User: The target is kinesin light chain from Rotaria.

Target sequence: MGDYSKALEFYEKSLKIKGKALPPNHPDLATSYNNIGLAYKNMGDYSKALEFYEKAHKIKEKALPPNHPSLATSYSNIGGVYDDMGDYSKALEFYEKDLEITKKALPPNHPDLATSYSNIGQVYNNMGDYSKALEFYEKDLEITKKALPPNHPDLATSYNNIGGVYDNMSDYSKALEFYEKSLKIKEKALPSNHPSLATSYNNIGMAYFGKGDYSKALSFLEKALLIKQKSLPPGHPSIKATKDKIDHVKKKM

Starting minibinder: RRRVVLKFTGSNSDPFDADDGDVTATASSDGTLELVFDDPDEHSDSEMAFVFVPFIIDLGGRLETEDGIIDQSDFEDFDEYLEYLKKLIRSQ

Co-folded model of the target and the binder:
């Protein structure tokens, strides 16, 4: 992990210049604290991430009524930090607060409700409770199918998440069914060298490897490698990892 | 001096200028974010990319690139995303 503290200090200064005339309960100030919290979460500084997310939450509590959807966002941000920390009990606590508000505040087919279900499904998947993970990811998928066009990238994400649960269960046939639905959407929506396609090709390649179809595993892993080599510098660990997977598949052939 | 420019689709922020005496950030209404590093030898490539990250989040996170519209969620993890940003920065 690099030291991001100078970059974050500069960003905080720019927010002070931008927000000097703002009252302390202004929603733009809470948004800025959330962005800083996300940056610390990405760095793995969960203590700082929670500090800034709590600052944003306090502003929203003072400025907004108790069932306002922006309060649900605060809870989901905090839940995401606990999920990254592996504190799944706390993660579920906060994601359930998010879900409770979101259900009351928004219509039943609203995309934010799908996101709330997806977050809970992710925690259960990380816990290894695949039955619960599928239950919540399928609620996400049901809403997303109704709310969005059939080629929308969010639908591809929903399919990939379900495929990931089956992959974790070593049910590679089901994993491939959902990963390929996801890929079909992405190939129609995205340019051929898009980094999101490399993720799909890697997942499909590894699922074929799990099934023992080494010819197809190799084909998809080589597609992933080509995109990663365009996206990343030579010698990047992700490129090396994909090459090692390709070499391992070749040895099995 | 090192000047780096990124372009965004659908920015939700007002234009701004910020300057801390070392780094100048300018966000324009057309979705352009410019960072100027007065002393680039005092910053690693990682540090330069990291200065962009909070501004990218504030501007909606949707970068216009030759590979299409890029978002942090398009990558397996943050490290891959950061390396992609470093590549964009180096290409300028």
């Amino acid at each position: 992990m690099g030291d991001y503290s100078k970059a974050l200090e500069f960003y905080e200064k720019s927010l002070k210049i931008k927000g000097k005339a703002l009252p302390p309960n202004h929603p733009d100030l809470a948004t800025s604290y959330n962005n800083i919290g996300l940056a610390y979460k990405n760095m793995g500084d969960y203590s700082k991430a929670l500090e800034f997310y709590e600052k944003a939450h306090k502003i929203k509590e003072k400025a907004l009524p108790p069932n306002h959807p922006s309060l649900a966002t605060s809870y989901s941000n905090i839940g995401g930090v606990y999920d990254d920390m592996g504190d799944y009990s706390k993660a579920l606590e906060f994601y359930e607060k998010d879900l409770e508000i979101t259900k009351k505040a928004l219509p039943p087919n609203h995309p934010d409700l799908a996101t709330s279900y997806s977050n809970i499904g992710q925690v259960y998947n990380n816990m290894g409770d695949y039955s619960k993970a599928l239950e919540f990811y399928e609620k996400d998928l049901e809403i997303t199918k109704k709310a969005l066009p059939p080629n929308h990238p969010d639908l591809a994400t929903s399919y990939n998440n379900i495929g990931g649960v089956y992959d974790n269960m070593s049910d590679y046939s089901k994993a491939l069914e959902f990963y390929e639905k996801s890929l079909k959407i992405k190939e129609k929506a995205l340019p051929s060298n898009h980094p999101s396609l490399a993720t799909s090709y890697n997942n499909i390649g590894m699922a074929y490897f799990g099934k023992g179809d080494y010819s197809k595993a190799l084909s998809f892993l080589e597609k992933a490698l080509l995109i990663k080599q365009k996206s990343l510098p030579p010698g990047h660990p992700s490129i090396k990892a994909t090459k090692d997977k390709i070499d391992h598949v070749k040895k099995k052939m | 001096r090192r000047r780096v420019v990124l372009k965004f689709t659908g920015s939700n922020s007002d234009p701004f200028d910020a300057d801390d005496g070392d780094v100048t950030a300018t966000a324009s209404s057309d979705g352009t974010l410019e960072l100027v590093f007065d002393d680039p030898d005092e910053h690693s490539d990682s540090e330069m990319a990291f200065v962009f990250v909070p501004f990218i989040i504030d501007l909606g996170g949707r970068l216009e690139t030759e590979d299409g519209i890029i978002d942090q969620s398009d990558f397996e993890d943050f490290d891959e995303y950061l390396e992609y940003l470093k590549k964009l920065i180096r290409s300028q």

All structures and binding outcomes here are computed predictions, unconfirmed by measurement.

What does V23I/F50M do in round 1?

Advisor: V23I/F50M is predicted to be beneficial and becomes the parent. Binder I23 rests against target F10, as valine did. M50 keeps the contact with target Y4 and also reaches M43, perhaps because methionine is flexible enough to fit against both. Neither change can be credited alone.

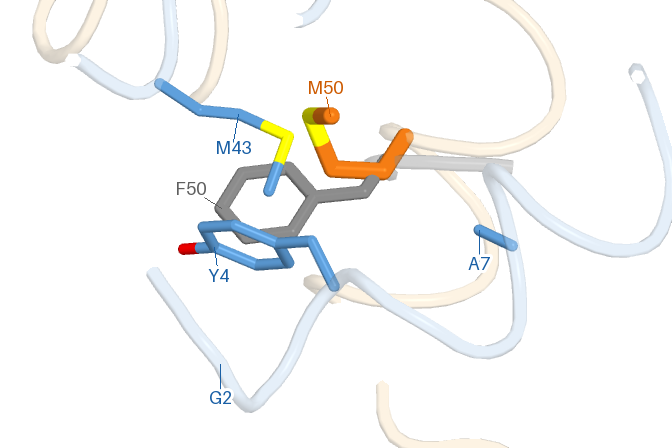
F50M beside target Y4, A7 and M43, with the old side chain gray, the new one orange and target residues blue. Throughout, dashed lines are the polar contacts of just the one model drawn; some don't hold up in repeat predictions, and the text doesn't count them.

User: What about I23L/D58E/D67Y/D79E in round 2?

Advisor: This set is predicted to be strongly deleterious, so the parent stays. In the parent, I23 touches target F10, D58 pairs with target K18 and hydrogen-bonds to N35, D67 grazes the target loop around N193, and D79 hydrogen-bonds to target H236. The variant cannot be placed reliably, leaving the cause unclear.

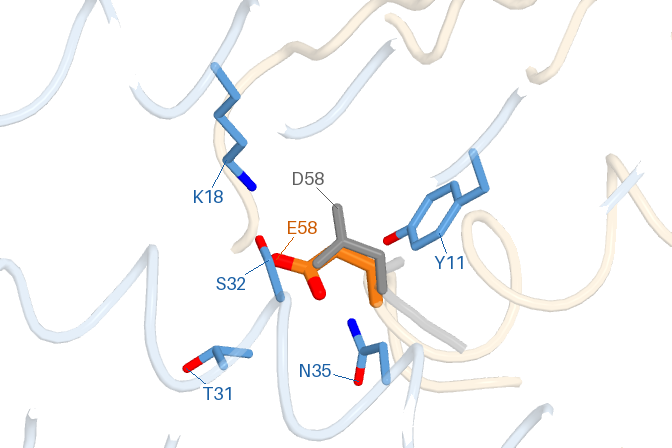
D58E overlaid on the parent's pose, near target Y11, K18 and N35.

User: And F55L/E83R in round 3?

Advisor: By the model, F55L/E83R is far less likely to bind and is dropped. Parent F55 lies against target F10, Y11 and S14, and parent E83 against target P233 and H236. Losing the ring or reversing the charge could matter, but no dependable complex emerges to distinguish them.

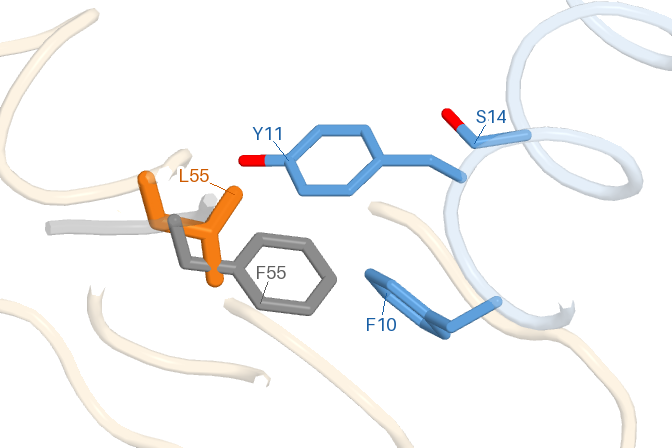
F55L beside target F10, Y11 and S14.

User: How does I70E/K87R fare in round 4?

Advisor: The pair is predicted to be strongly deleterious and is not kept. Parent I70 sits against target H194 and P195, while parent K87 hydrogen-bonds to the backbone of target K230. The variant's placement is uncertain, though putting a charge at a nonpolar contact is a plausible cost.

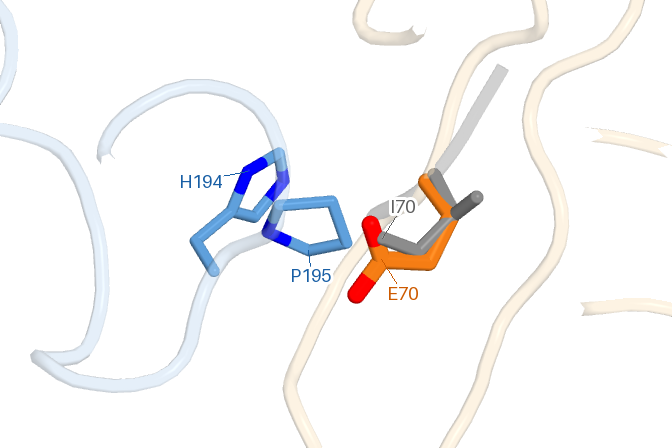
I70E overlaid on the parent's pose, beside target H194 and P195.

User: Round 5 is P54L/E76D. What happens?

Advisor: P54L/E76D is predicted to be beneficial, and both changes join the parent. In the binder's first helix, proline met target Y11, whereas leucine covers A7 and L8 too. Loop residue D76 keeps the salt bridge to target K228 and adds a hydrogen bond to T199. The wider nonpolar contact, a more regular helix or the added bond could each contribute.

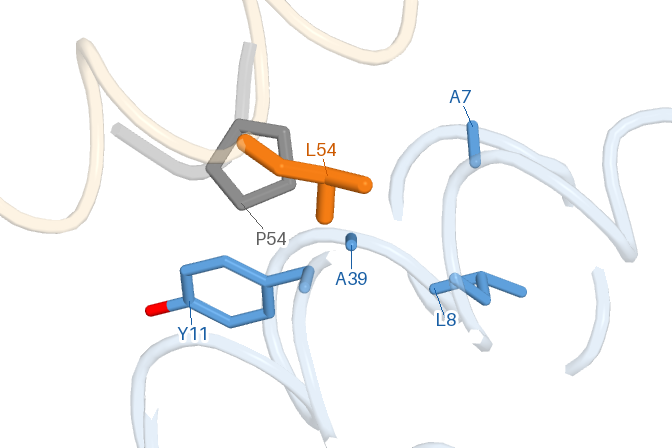
P54L among target A7, L8, Y11 and A39.

User: What does V51L/I57F do in round 6?

Advisor: V51L/I57F is predicted to be neutral, leaving the parent unchanged. In the first helix, L51 touches target A7 and F10 just as valine did. F57 retains target N35 and L38 and adds A39. The extra bulk seems to fit without a net gain.

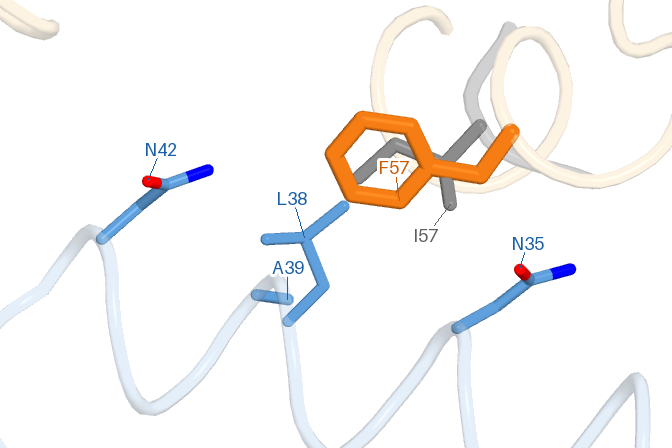
I57F near target N35, L38, A39 and N42.

User: And D74E/Y84E in round 7?

Advisor: D74E/Y84E is much less likely to bind, by the model, and is discarded. Binder residue 74 shifts from target H194 and S196 to L190, and residue 84 loses its hold on target S231. Binder I69 and I70 also lose their contacts with target H194, suggesting that the binder's loop is displaced.

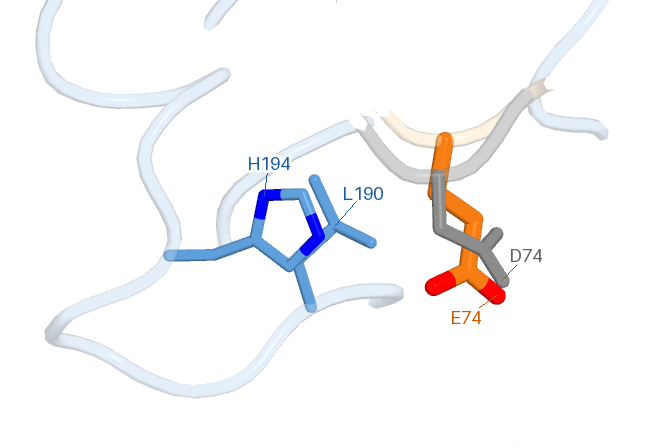
D74E near target L190 and H194, with the parent overlaid on the variant's pose.

User: What comes of D79M/E80A in round 8?

Advisor: It is predicted to be strongly deleterious, so the parent stands. In the parent's second helix, D79 hydrogen-bonds to target H236, and E80 pairs with target K228 and bonds to S238. The replacements only brush the target, and their nonpolar side chains cannot make those bonds, which may explain the loss.

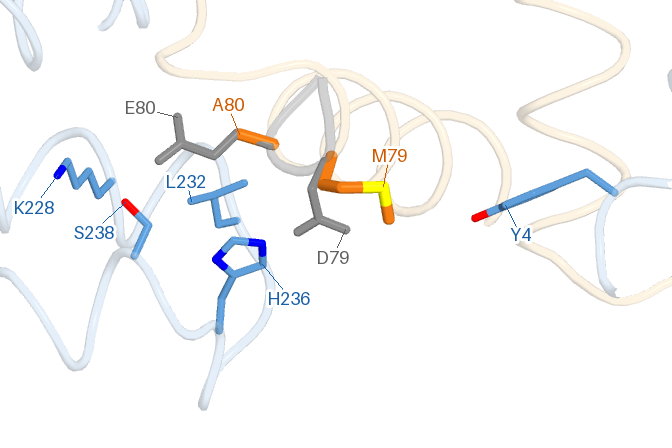
D79M/E80A with target Y4, K228, L232, H236 and S238.

User: How about E47D/D58E in round 9?

Advisor: E47D/D58E is predicted to be neutral and is not carried forward. Shortening binder residue 47 gives up its contact with target K6. E58 preserves the salt bridge to target K18 and the hydrogen bonds to Y11 and N35. Either acid appears to serve, hinting that D58E alone does not explain round 2, although the parent differs.

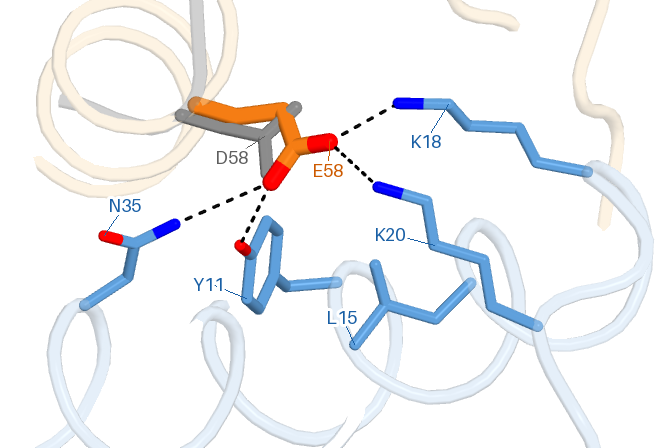
D58E beside target Y11, K18 and N35.

User: Round 10 is D19L/S46P/L54N/G68L. What is the outcome?

Advisor: By the model, this variant is far less likely to bind, and it is set aside. Parent D19 and G68 only skim the target, but S46 touches target Y4, and L54 covers target A7, L8 and Y11. No reliable placement emerges. Proline might disturb the first helix, and polar asparagine may suit leucine's patch poorly.

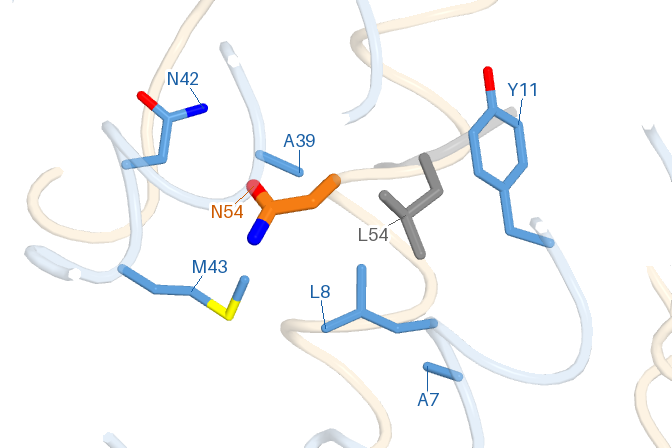
L54N overlaid on the parent's pose, near target A7, L8 and Y11.

User: What about I23K/L54Y/D58I/D79Q in round 11?

Advisor: The combination is predicted to be deleterious, and the parent remains. Binder K23 still touches target F10, and Y54 keeps leucine's partners while adding target A39. However, I58 only leans on target Y11, without the acid's salt bridge or hydrogen bonds, and Q79 loses the bond to target H236. These polar losses may outweigh the added contact.

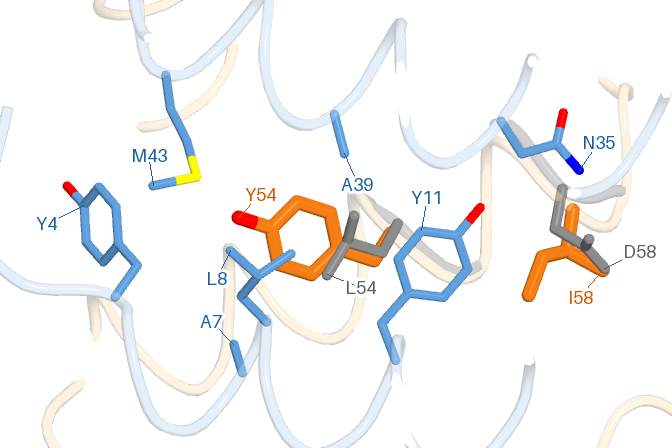
L54Y/D58I among target A7, L8, Y11, N35 and A39.

User: And D74Q/F78W in round 12?

Advisor: D74Q/F78W is predicted to be strongly deleterious and is dropped. Q74 still meets target H194 and S196, and W78 still meets target N42, so their own contacts do not explain it. Elsewhere, binder Q72 loses its hydrogen bond to target N42, and binder A18 and F55 part from target S14, possibly reflecting a wider shift.

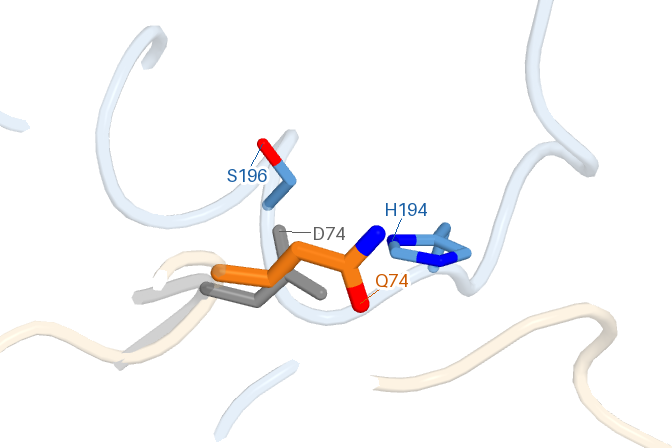
D74Q beside target H194 and S196.

User: What does D67H/Y84Q do in round 13?

Advisor: D67H/Y84Q is less likely to bind, by the model, so neither change stays. Binder D67 rested on target N193, whereas histidine only grazes that loop. Q84 trades the ring's contact with target S231 for a hydrogen bond to its backbone. Binder E80 also loses its salt bridge to target K228, and the new bond apparently does not compensate.

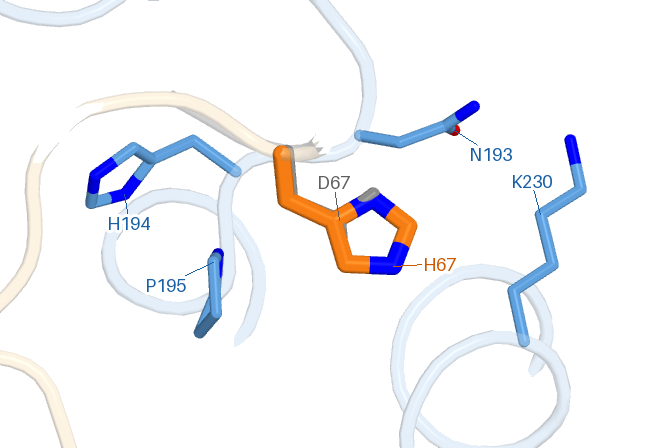
D67H near target N193, H194, P195 and K230.

User: How does I57F/G61A/I69V/I70L fare in round 14?

Advisor: This set is predicted to be beneficial and becomes the parent. F57 keeps target N35 and L38, and A61, like glycine, makes no lasting contact. V69 retains the backbone hydrogen bond to target H194, while L70 keeps target P195 but leaves H194. Binder D67 gains a salt bridge to target K230, and binder D74 a backbone hydrogen bond to target S196. The loop may sit better, though that last bond also appears in neutral round 6, and no single change can be credited.

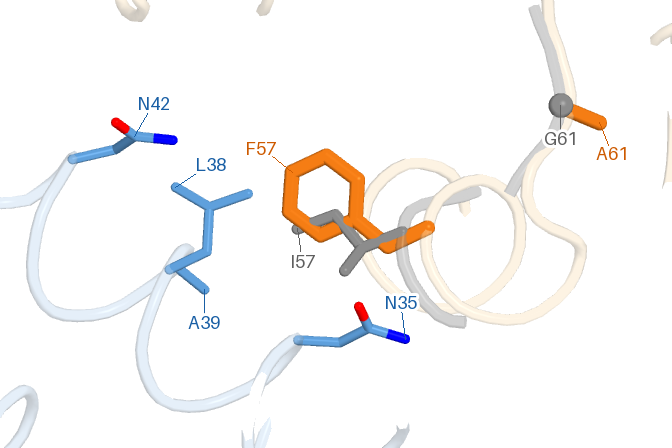
I57F/G61A with target N35, L38, A39 and N42.

User: Which design is best overall?

Advisor: The round 14 design, carrying V23I/F50M/P54L/I57F/G61A/I69V/I70L/E76D. By the model, it is far more likely to bind than the start, and its interface is confidently predicted.

Final sequence: RRRVVLKFTGSNSDPFDADDGDITATASSDGTLELVFDDPDEHSDSEMAMVFVLFIFDLGARLETEDGVLDQSDFDDFDEYLEYLKKLIRSQ

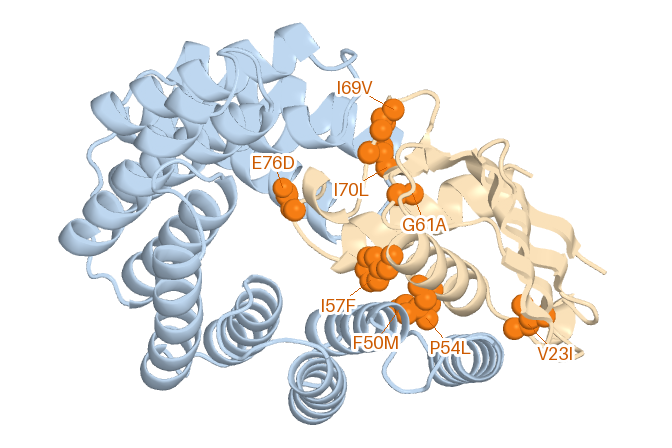
The final complex, with the target pale blue, the binder pale orange and side chains differing from the start as orange spheres.

User: What does this target want from a binder?

Advisor: The predictions favor nonpolar side chains against target Y4, A7, L8, F10 and Y11, supplied by binder I23, M50, V51, L54 and F55. Isoleucine or phenylalanine at binder position 57 suits target L38, and either acid at 58 can pair with target K18.

Around target H194 to S196, they favor backbone hydrogen bonds from binder positions 69 and 74, an aliphatic residue at 70 and aspartate at 74. Binder acids anchor the neighboring surface: D76 and E80 face target K228, D67 faces target K230, and D79 faces target H236. Binder Y84 adds a ring against target S231.

The predictions disfavor variants that remove those acids, lengthen binder D74, shrink F55, or put small polar or charged residues at 54, 70 or 84. Because every round combines changes, these preferences remain inferences.